# Nanobody design against UDP-glucose 4-epimerase

The target was UDP-glucose 4-epimerase, or possibly one domain of it. Its binding site consisted mostly of loops rich in aromatic residues and glycine, bordered by a helix and a strand.

Target sequence: MKRLSSTPKALEVVTMLEDKFGRLMFYQAGGCCEGTQPQCFEEGGFYLRTGDVCIGQIKDFKFWIDKDLFEYWKFSHFELDVVDGFGPGGFSLETPYGKTFKVNYTLFSPDELDQLEPISRFGED

Starting nanobody (124 residues): EVQLVESGGGVVQPGGSLRLSCAASGFTSSIRFDYWYRQAAGIERELIASIAIDAGGNYVDSVKGRFTISRDNSENTMYLQMNSLRAEDTGLYYCTAGVRVRGEYGFYYIQYYWGQGTLVTVSS

Numbering runs sequentially along each chain and follows no antibody scheme. At the start, CDR1 and CDR2 gathered around target Phe21, Phe86, Pro96 and Tyr97, while CDR3 reached target Glu42 to Gly45 and Phe91. Every structure and effect described here was computed, and none was measured. Each round applied swaps to the baseline, the best design up to that point.

## Round 1: Tyr35Asn and Tyr112Phe

Predicted binding by the Tyr35Asn/Tyr112Phe variant fell far behind that of the starting design. Binder Tyr35 in CDR1 had rested against target Phe91 and Pro96, and binder Tyr112 in CDR3 against the same Phe91. The variant could not be placed reliably on the target. Replacing a ring with a small polar amide may have uncovered this nonpolar patch, but the hydroxyl lost at 112 could also have mattered.

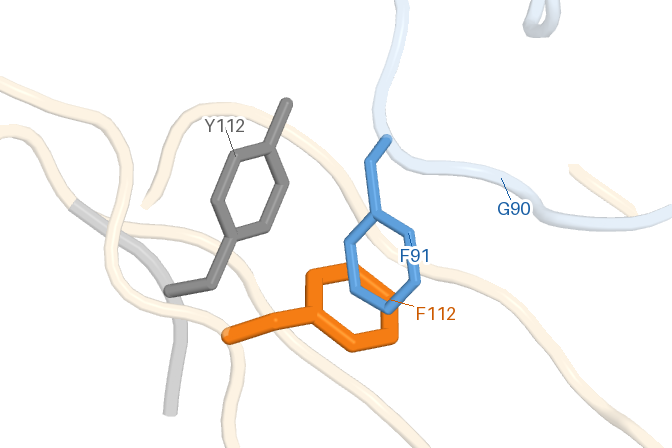
Tyr112Phe is shown with target Gly90 and Phe91, with the old side chain gray, the new one orange and target residues blue. Here and below, any dashes link polar atoms that lie close in one sampled model; only those that persist from model to model count as bonds in the text.

## Round 2: Asp54Ile and Tyr108His

All told, the Asp54Ile/Tyr108His variant was predicted to bind much more weakly. Binder Asp54 in CDR2 had formed a salt bridge with target Lys20 and a hydrogen bond to target Tyr97, neither of which an isoleucine side chain can make. Binder Tyr108 in CDR3 had only grazed target Glu42 to Gly45. Asp54Ile was therefore the likelier cause, although the swaps came together and gave no dependable structure.

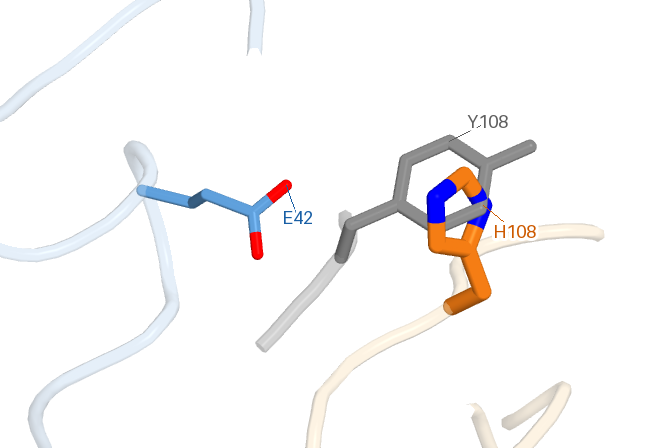
Tyr108His is shown near target Glu42, with the variant overlaid on the baseline pose.

## Round 3: Asp54Lys

The computed change in binding for Asp54Lys was a large decrease. This swap reversed the charge facing target Lys20 and removed the carboxylate bonded to target Tyr97. No convincing complex emerged, plausibly because attraction had turned into repulsion. The starting design remained the baseline.

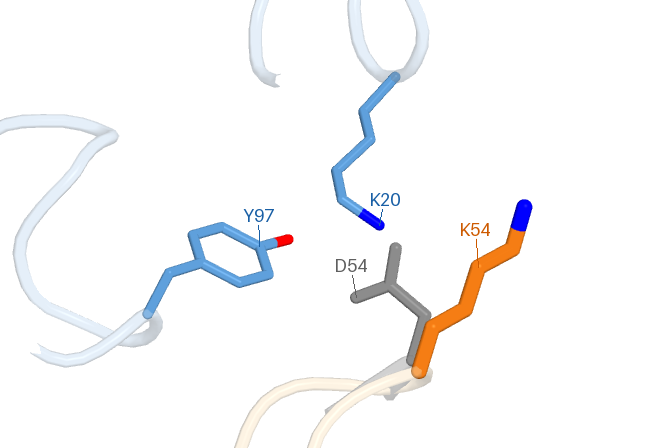
Asp54Lys is overlaid on the baseline pose beside target Lys20 and Tyr97.

## Round 4: Gly103Asn

Relative to the baseline, Gly103Asn made the predicted interaction stronger. The CDR3 glycine had made no consistent contact, whereas asparagine hydrogen-bonded to the backbone of target Gly44. Glycine leaves its backbone accessible, so this target loop probably suited a short polar side chain. The variant became the baseline.

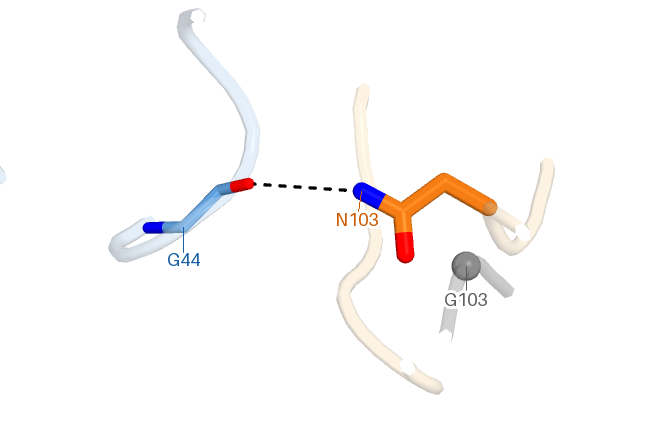
Gly103Asn is shown with target Gly44.

## Round 5: Ser29Gly and Gln111Glu

Modelled binding by the Ser29Gly/Gln111Glu variant trailed the baseline by a wide margin. Neither binder position, in CDR1 and CDR3 respectively, touched the target consistently before or after. However, binder Asn103 lost its hydrogen bond to target Gly44. Added flexibility or the new negative charge may have shifted the binding loops indirectly. Neither swap was kept.

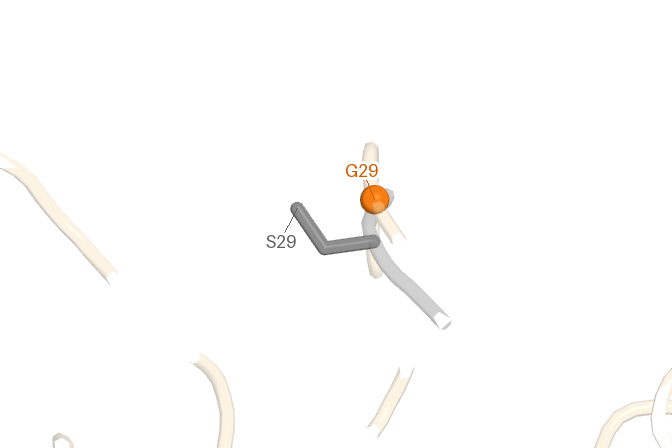
Ser29Gly is shown with no target residue near enough to draw.

## Round 6: Phe107Trp and Ile110Asn

Overall, the Phe107Trp/Ile110Asn variant was expected to bind far more weakly. In CDR3, Phe107 had lain against target Gly44, while Ile110 had only brushed target Phe21, Glu42 and Leu93. The variant had no trustworthy placement. The larger ring may have fitted poorly, or losing a nonpolar side chain may have unsettled CDR3.

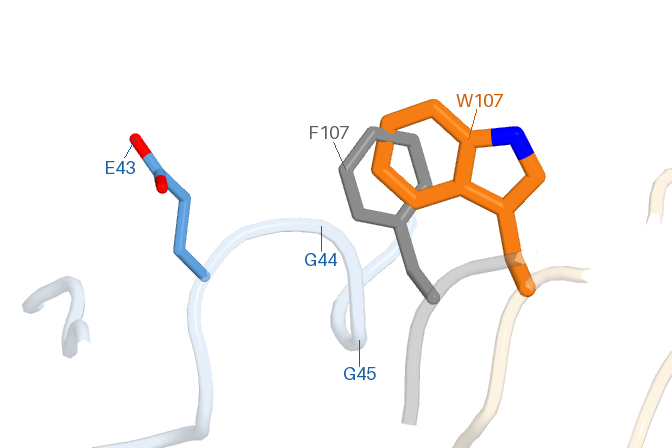
Phe107Trp is overlaid on the baseline pose beside target Glu43, Gly44 and Gly45.

## Round 7: Ser50Tyr

For Ser50Tyr, the prediction was a steep drop in binding. The small CDR2 serine had been tucked against target Phe86. Although a ring might seem a good partner for phenylalanine, the variant found no clear binding position, suggesting too little room for one.

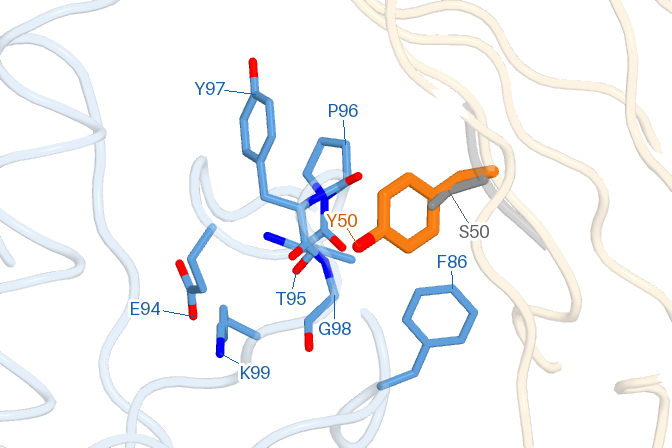
Ser50Tyr is overlaid on the baseline pose among target Phe86 and Glu94 to Lys99.

## Round 8: Ala55Arg

Compared with the baseline, Ala55Arg made the modelled interaction much weaker. Binder Ala55 in CDR2 had sat against target Tyr97, and the variant's contacts could not be established. A long, charged side chain may have crowded that ring or been repelled by nearby target Lys20.

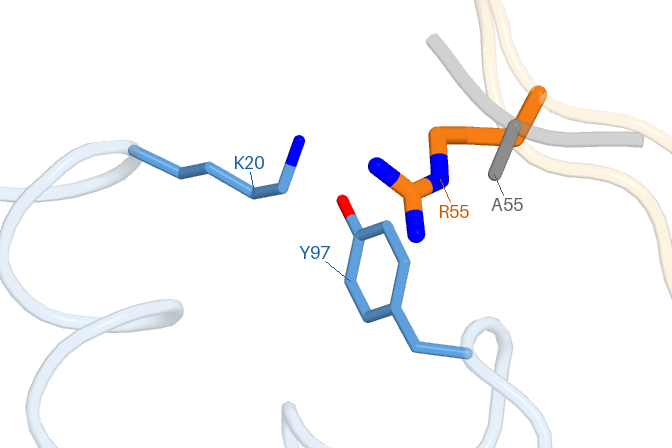
Ala55Arg is overlaid on the baseline pose beside target Lys20 and Tyr97.

## Round 9: Asn103Tyr

Predicted binding by the Asn103Tyr variant lagged far behind the baseline. The swap removed the CDR3 amide that had bonded to the backbone of target Gly44, and no reliable complex remained. Since glycine had been workable here without that bond, tyrosine's bulk probably added to the damage.

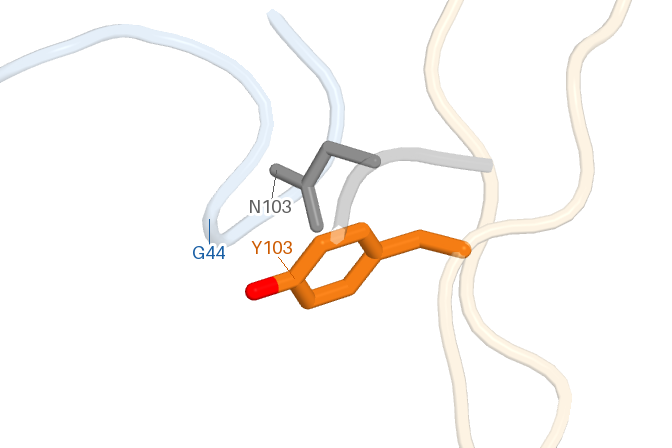
Asn103Tyr is overlaid on the baseline pose beside target Gly44.

## Round 10: Phe33Val and Asn58Ala

Taken together, Phe33Val and Asn58Ala gave much weaker predicted binding. Binder Phe33 in CDR1 had nestled among target Phe21, Pro96 and Tyr97. Binder Asn58 in CDR2 had touched target Phe86 and Gly98 and hydrogen-bonded to the backbone of target Pro96. The variant's placement was uncertain, and shortening either side chain could have cost important contacts.

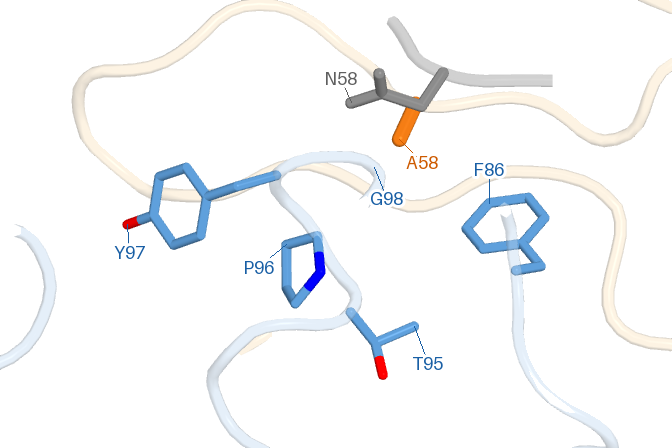
Asn58Ala is shown with target Phe86 and Thr95 to Gly98.

## Round 11: Tyr59Thr

Tyr59Thr brought essentially no change in computed binding. Both side chains at this CDR2 position merely skimmed target Phe86, suggesting that the ring contributed little. Elsewhere, binder Val60 gained contact with target Phe86, while binder Thr96 lost contact with target Phe91. The swap was not kept, so the baseline still carried only Gly103Asn.

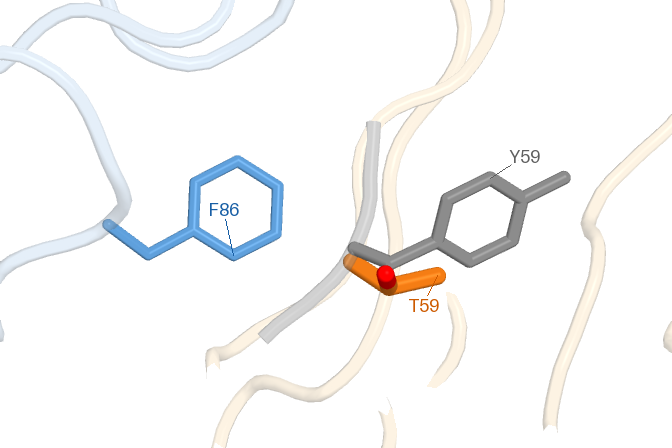
Tyr59Thr is shown with target Phe86.

## Round 12: Asn58Arg

Relative to the baseline, Asn58Arg made the predicted interaction far weaker. The binder's asparagine had fitted against target Phe86 and Gly98 while bonding to the backbone of target Pro96. Arginine can also donate hydrogen bonds, but was probably too long to preserve that geometry. The variant yielded no credible bound structure.

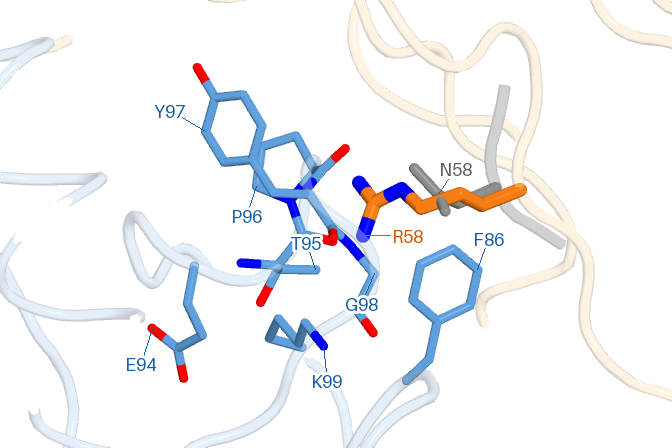
Asn58Arg is overlaid on the baseline pose among target Phe86 and Glu94 to Lys99.

## Round 13: Ser29Gly and Arg32Tyr

Predicted binding by the Ser29Gly/Arg32Tyr variant surpassed that of the baseline. In CDR1, position 29 still made no consistent contact, while Tyr32 took the arginine's place against target Phe21. Binder Ser50 gained a hydrogen bond to the backbone of target Pro96, and binder Asp54 shifted its packing from target Tyr97 to Lys20.

An aromatic partner plausibly suited target Phe21 better than a charged one, although neither swap was tested alone. Both entered the baseline. That Ser29Gly was tolerated here also pointed tentatively to Gln111Glu as the problem in round 5.

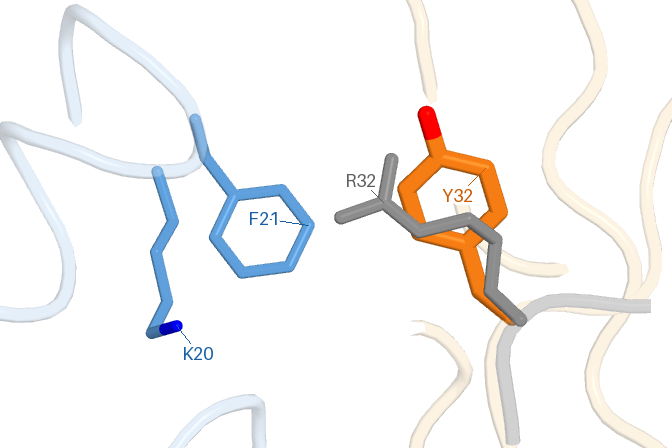
Arg32Tyr is shown with target Lys20 and Phe21.

## Round 14: Tyr112Glu

All told, the Tyr112Glu variant was modelled as binding much more weakly. The CDR3 tyrosine had leaned on target Phe91, and the variant could not be positioned with confidence. A carboxylate prefers water and was probably a poor substitute for a ring on this nonpolar surface.

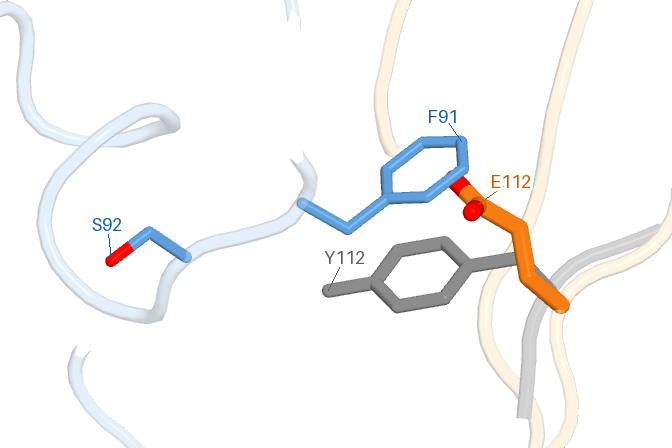
Tyr112Glu is overlaid on the baseline pose beside target Phe91 and Ser92.

## Round 15: Ala52Pro and Val101Leu

The computed change in binding for Ala52Pro with Val101Leu was an increase. Binder Ala52 in CDR2 had touched target Tyr97, and proline extended that contact to target Pro96. Position 101 in CDR3 made no lasting contact as either residue. Proline may have added nonpolar surface and stiffened CDR2, but an indirect contribution from leucine could not be excluded. Both swaps were carried forward.

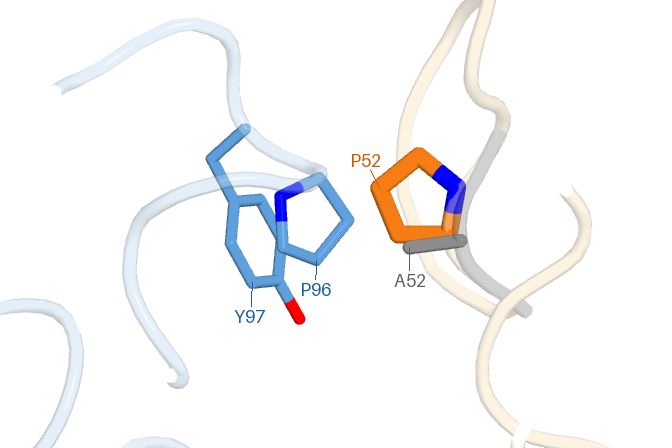
Ala52Pro is shown with target Pro96 and Tyr97.

## Round 16: Tyr105Val and Tyr112Phe

Expected binding by the Tyr105Val/Tyr112Phe variant fell far short of the baseline. In CDR3, Tyr105 had rested on target Tyr47, a contact that valine lost, while Phe112 stayed against target Phe91. The lost aromatic contact offered the simplest explanation. However, Tyr112Phe had also accompanied the large drop in round 1 and was never tested alone, so the hydroxyl may have mattered too.

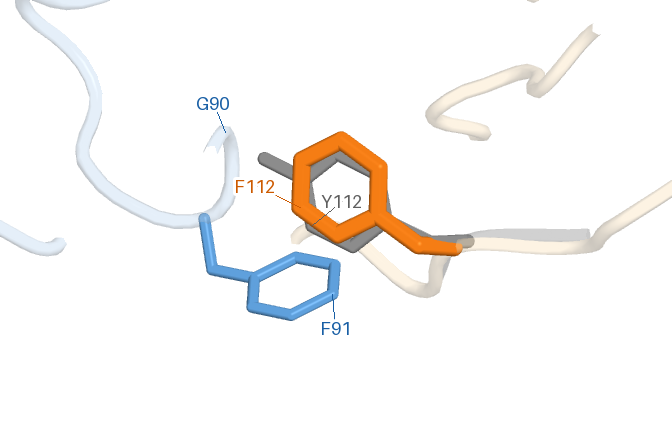
Tyr112Phe is shown with target Gly90 and Phe91.

## The final design

The best design came from round 15 and carried Ser29Gly, Arg32Tyr, Ala52Pro, Val101Leu and Gly103Asn. Its predicted binding was far stronger than the starting design's, and its interface was modelled with confidence.

Final sequence: EVQLVESGGGVVQPGGSLRLSCAASGFTGSIYFDYWYRQAAGIERELIASIPIDAGGNYVDSVKGRFTISRDNSENTMYLQMNSLRAEDTGLYYCTAGVRLRNEYGFYYIQYYWGQGTLVTVSS

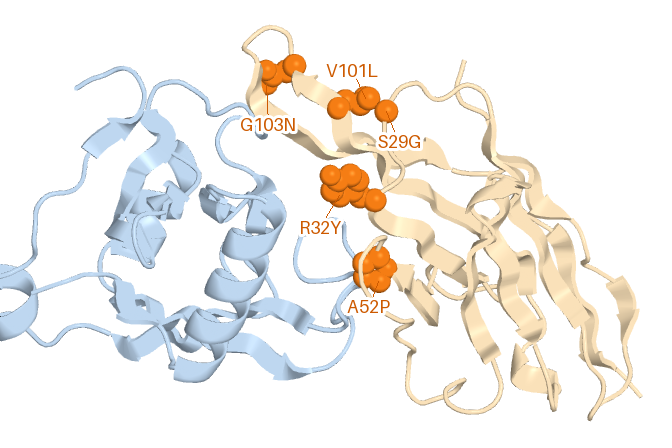
The final complex is shown with the target pale blue, the binder pale orange and the side chains that differ from the start as orange spheres.

## What the target wants from a binder

The predictions favored aromatic side chains against the target's nonpolar patches. Binder Tyr32 and Phe33 covered target Phe21, and binder Phe33 and Tyr35 met target Pro96. Binder Tyr37, Tyr112 and Trp114 surrounded target Phe91, while binder Tyr105, Phe107 and Tyr109 lay on target Tyr47, Gly44 and Gly45, respectively. Framework Leu47 and Val60 added nonpolar contact with target Phe86.

Around target Pro96 and Tyr97, they favored compact binder residues: Ser50, Pro52, Ala55 and Asn58. The preferred polar contacts were short side chains reaching the target backbone, from binder Ser50 and Asn58 to Pro96 and from binder Asn103 to Gly44. Charges were paired, with binder Asp54 facing target Lys20 and binder Arg100, which was never varied, facing target Glu42.

The predictions disfavored bulky replacements at binder positions 50, 55, 58 and 103, a positive charge at 54 and a negative charge at 112. Replacing the rings at binder positions 33, 35 or 105 with smaller side chains also looked risky, though that evidence came only from paired swaps.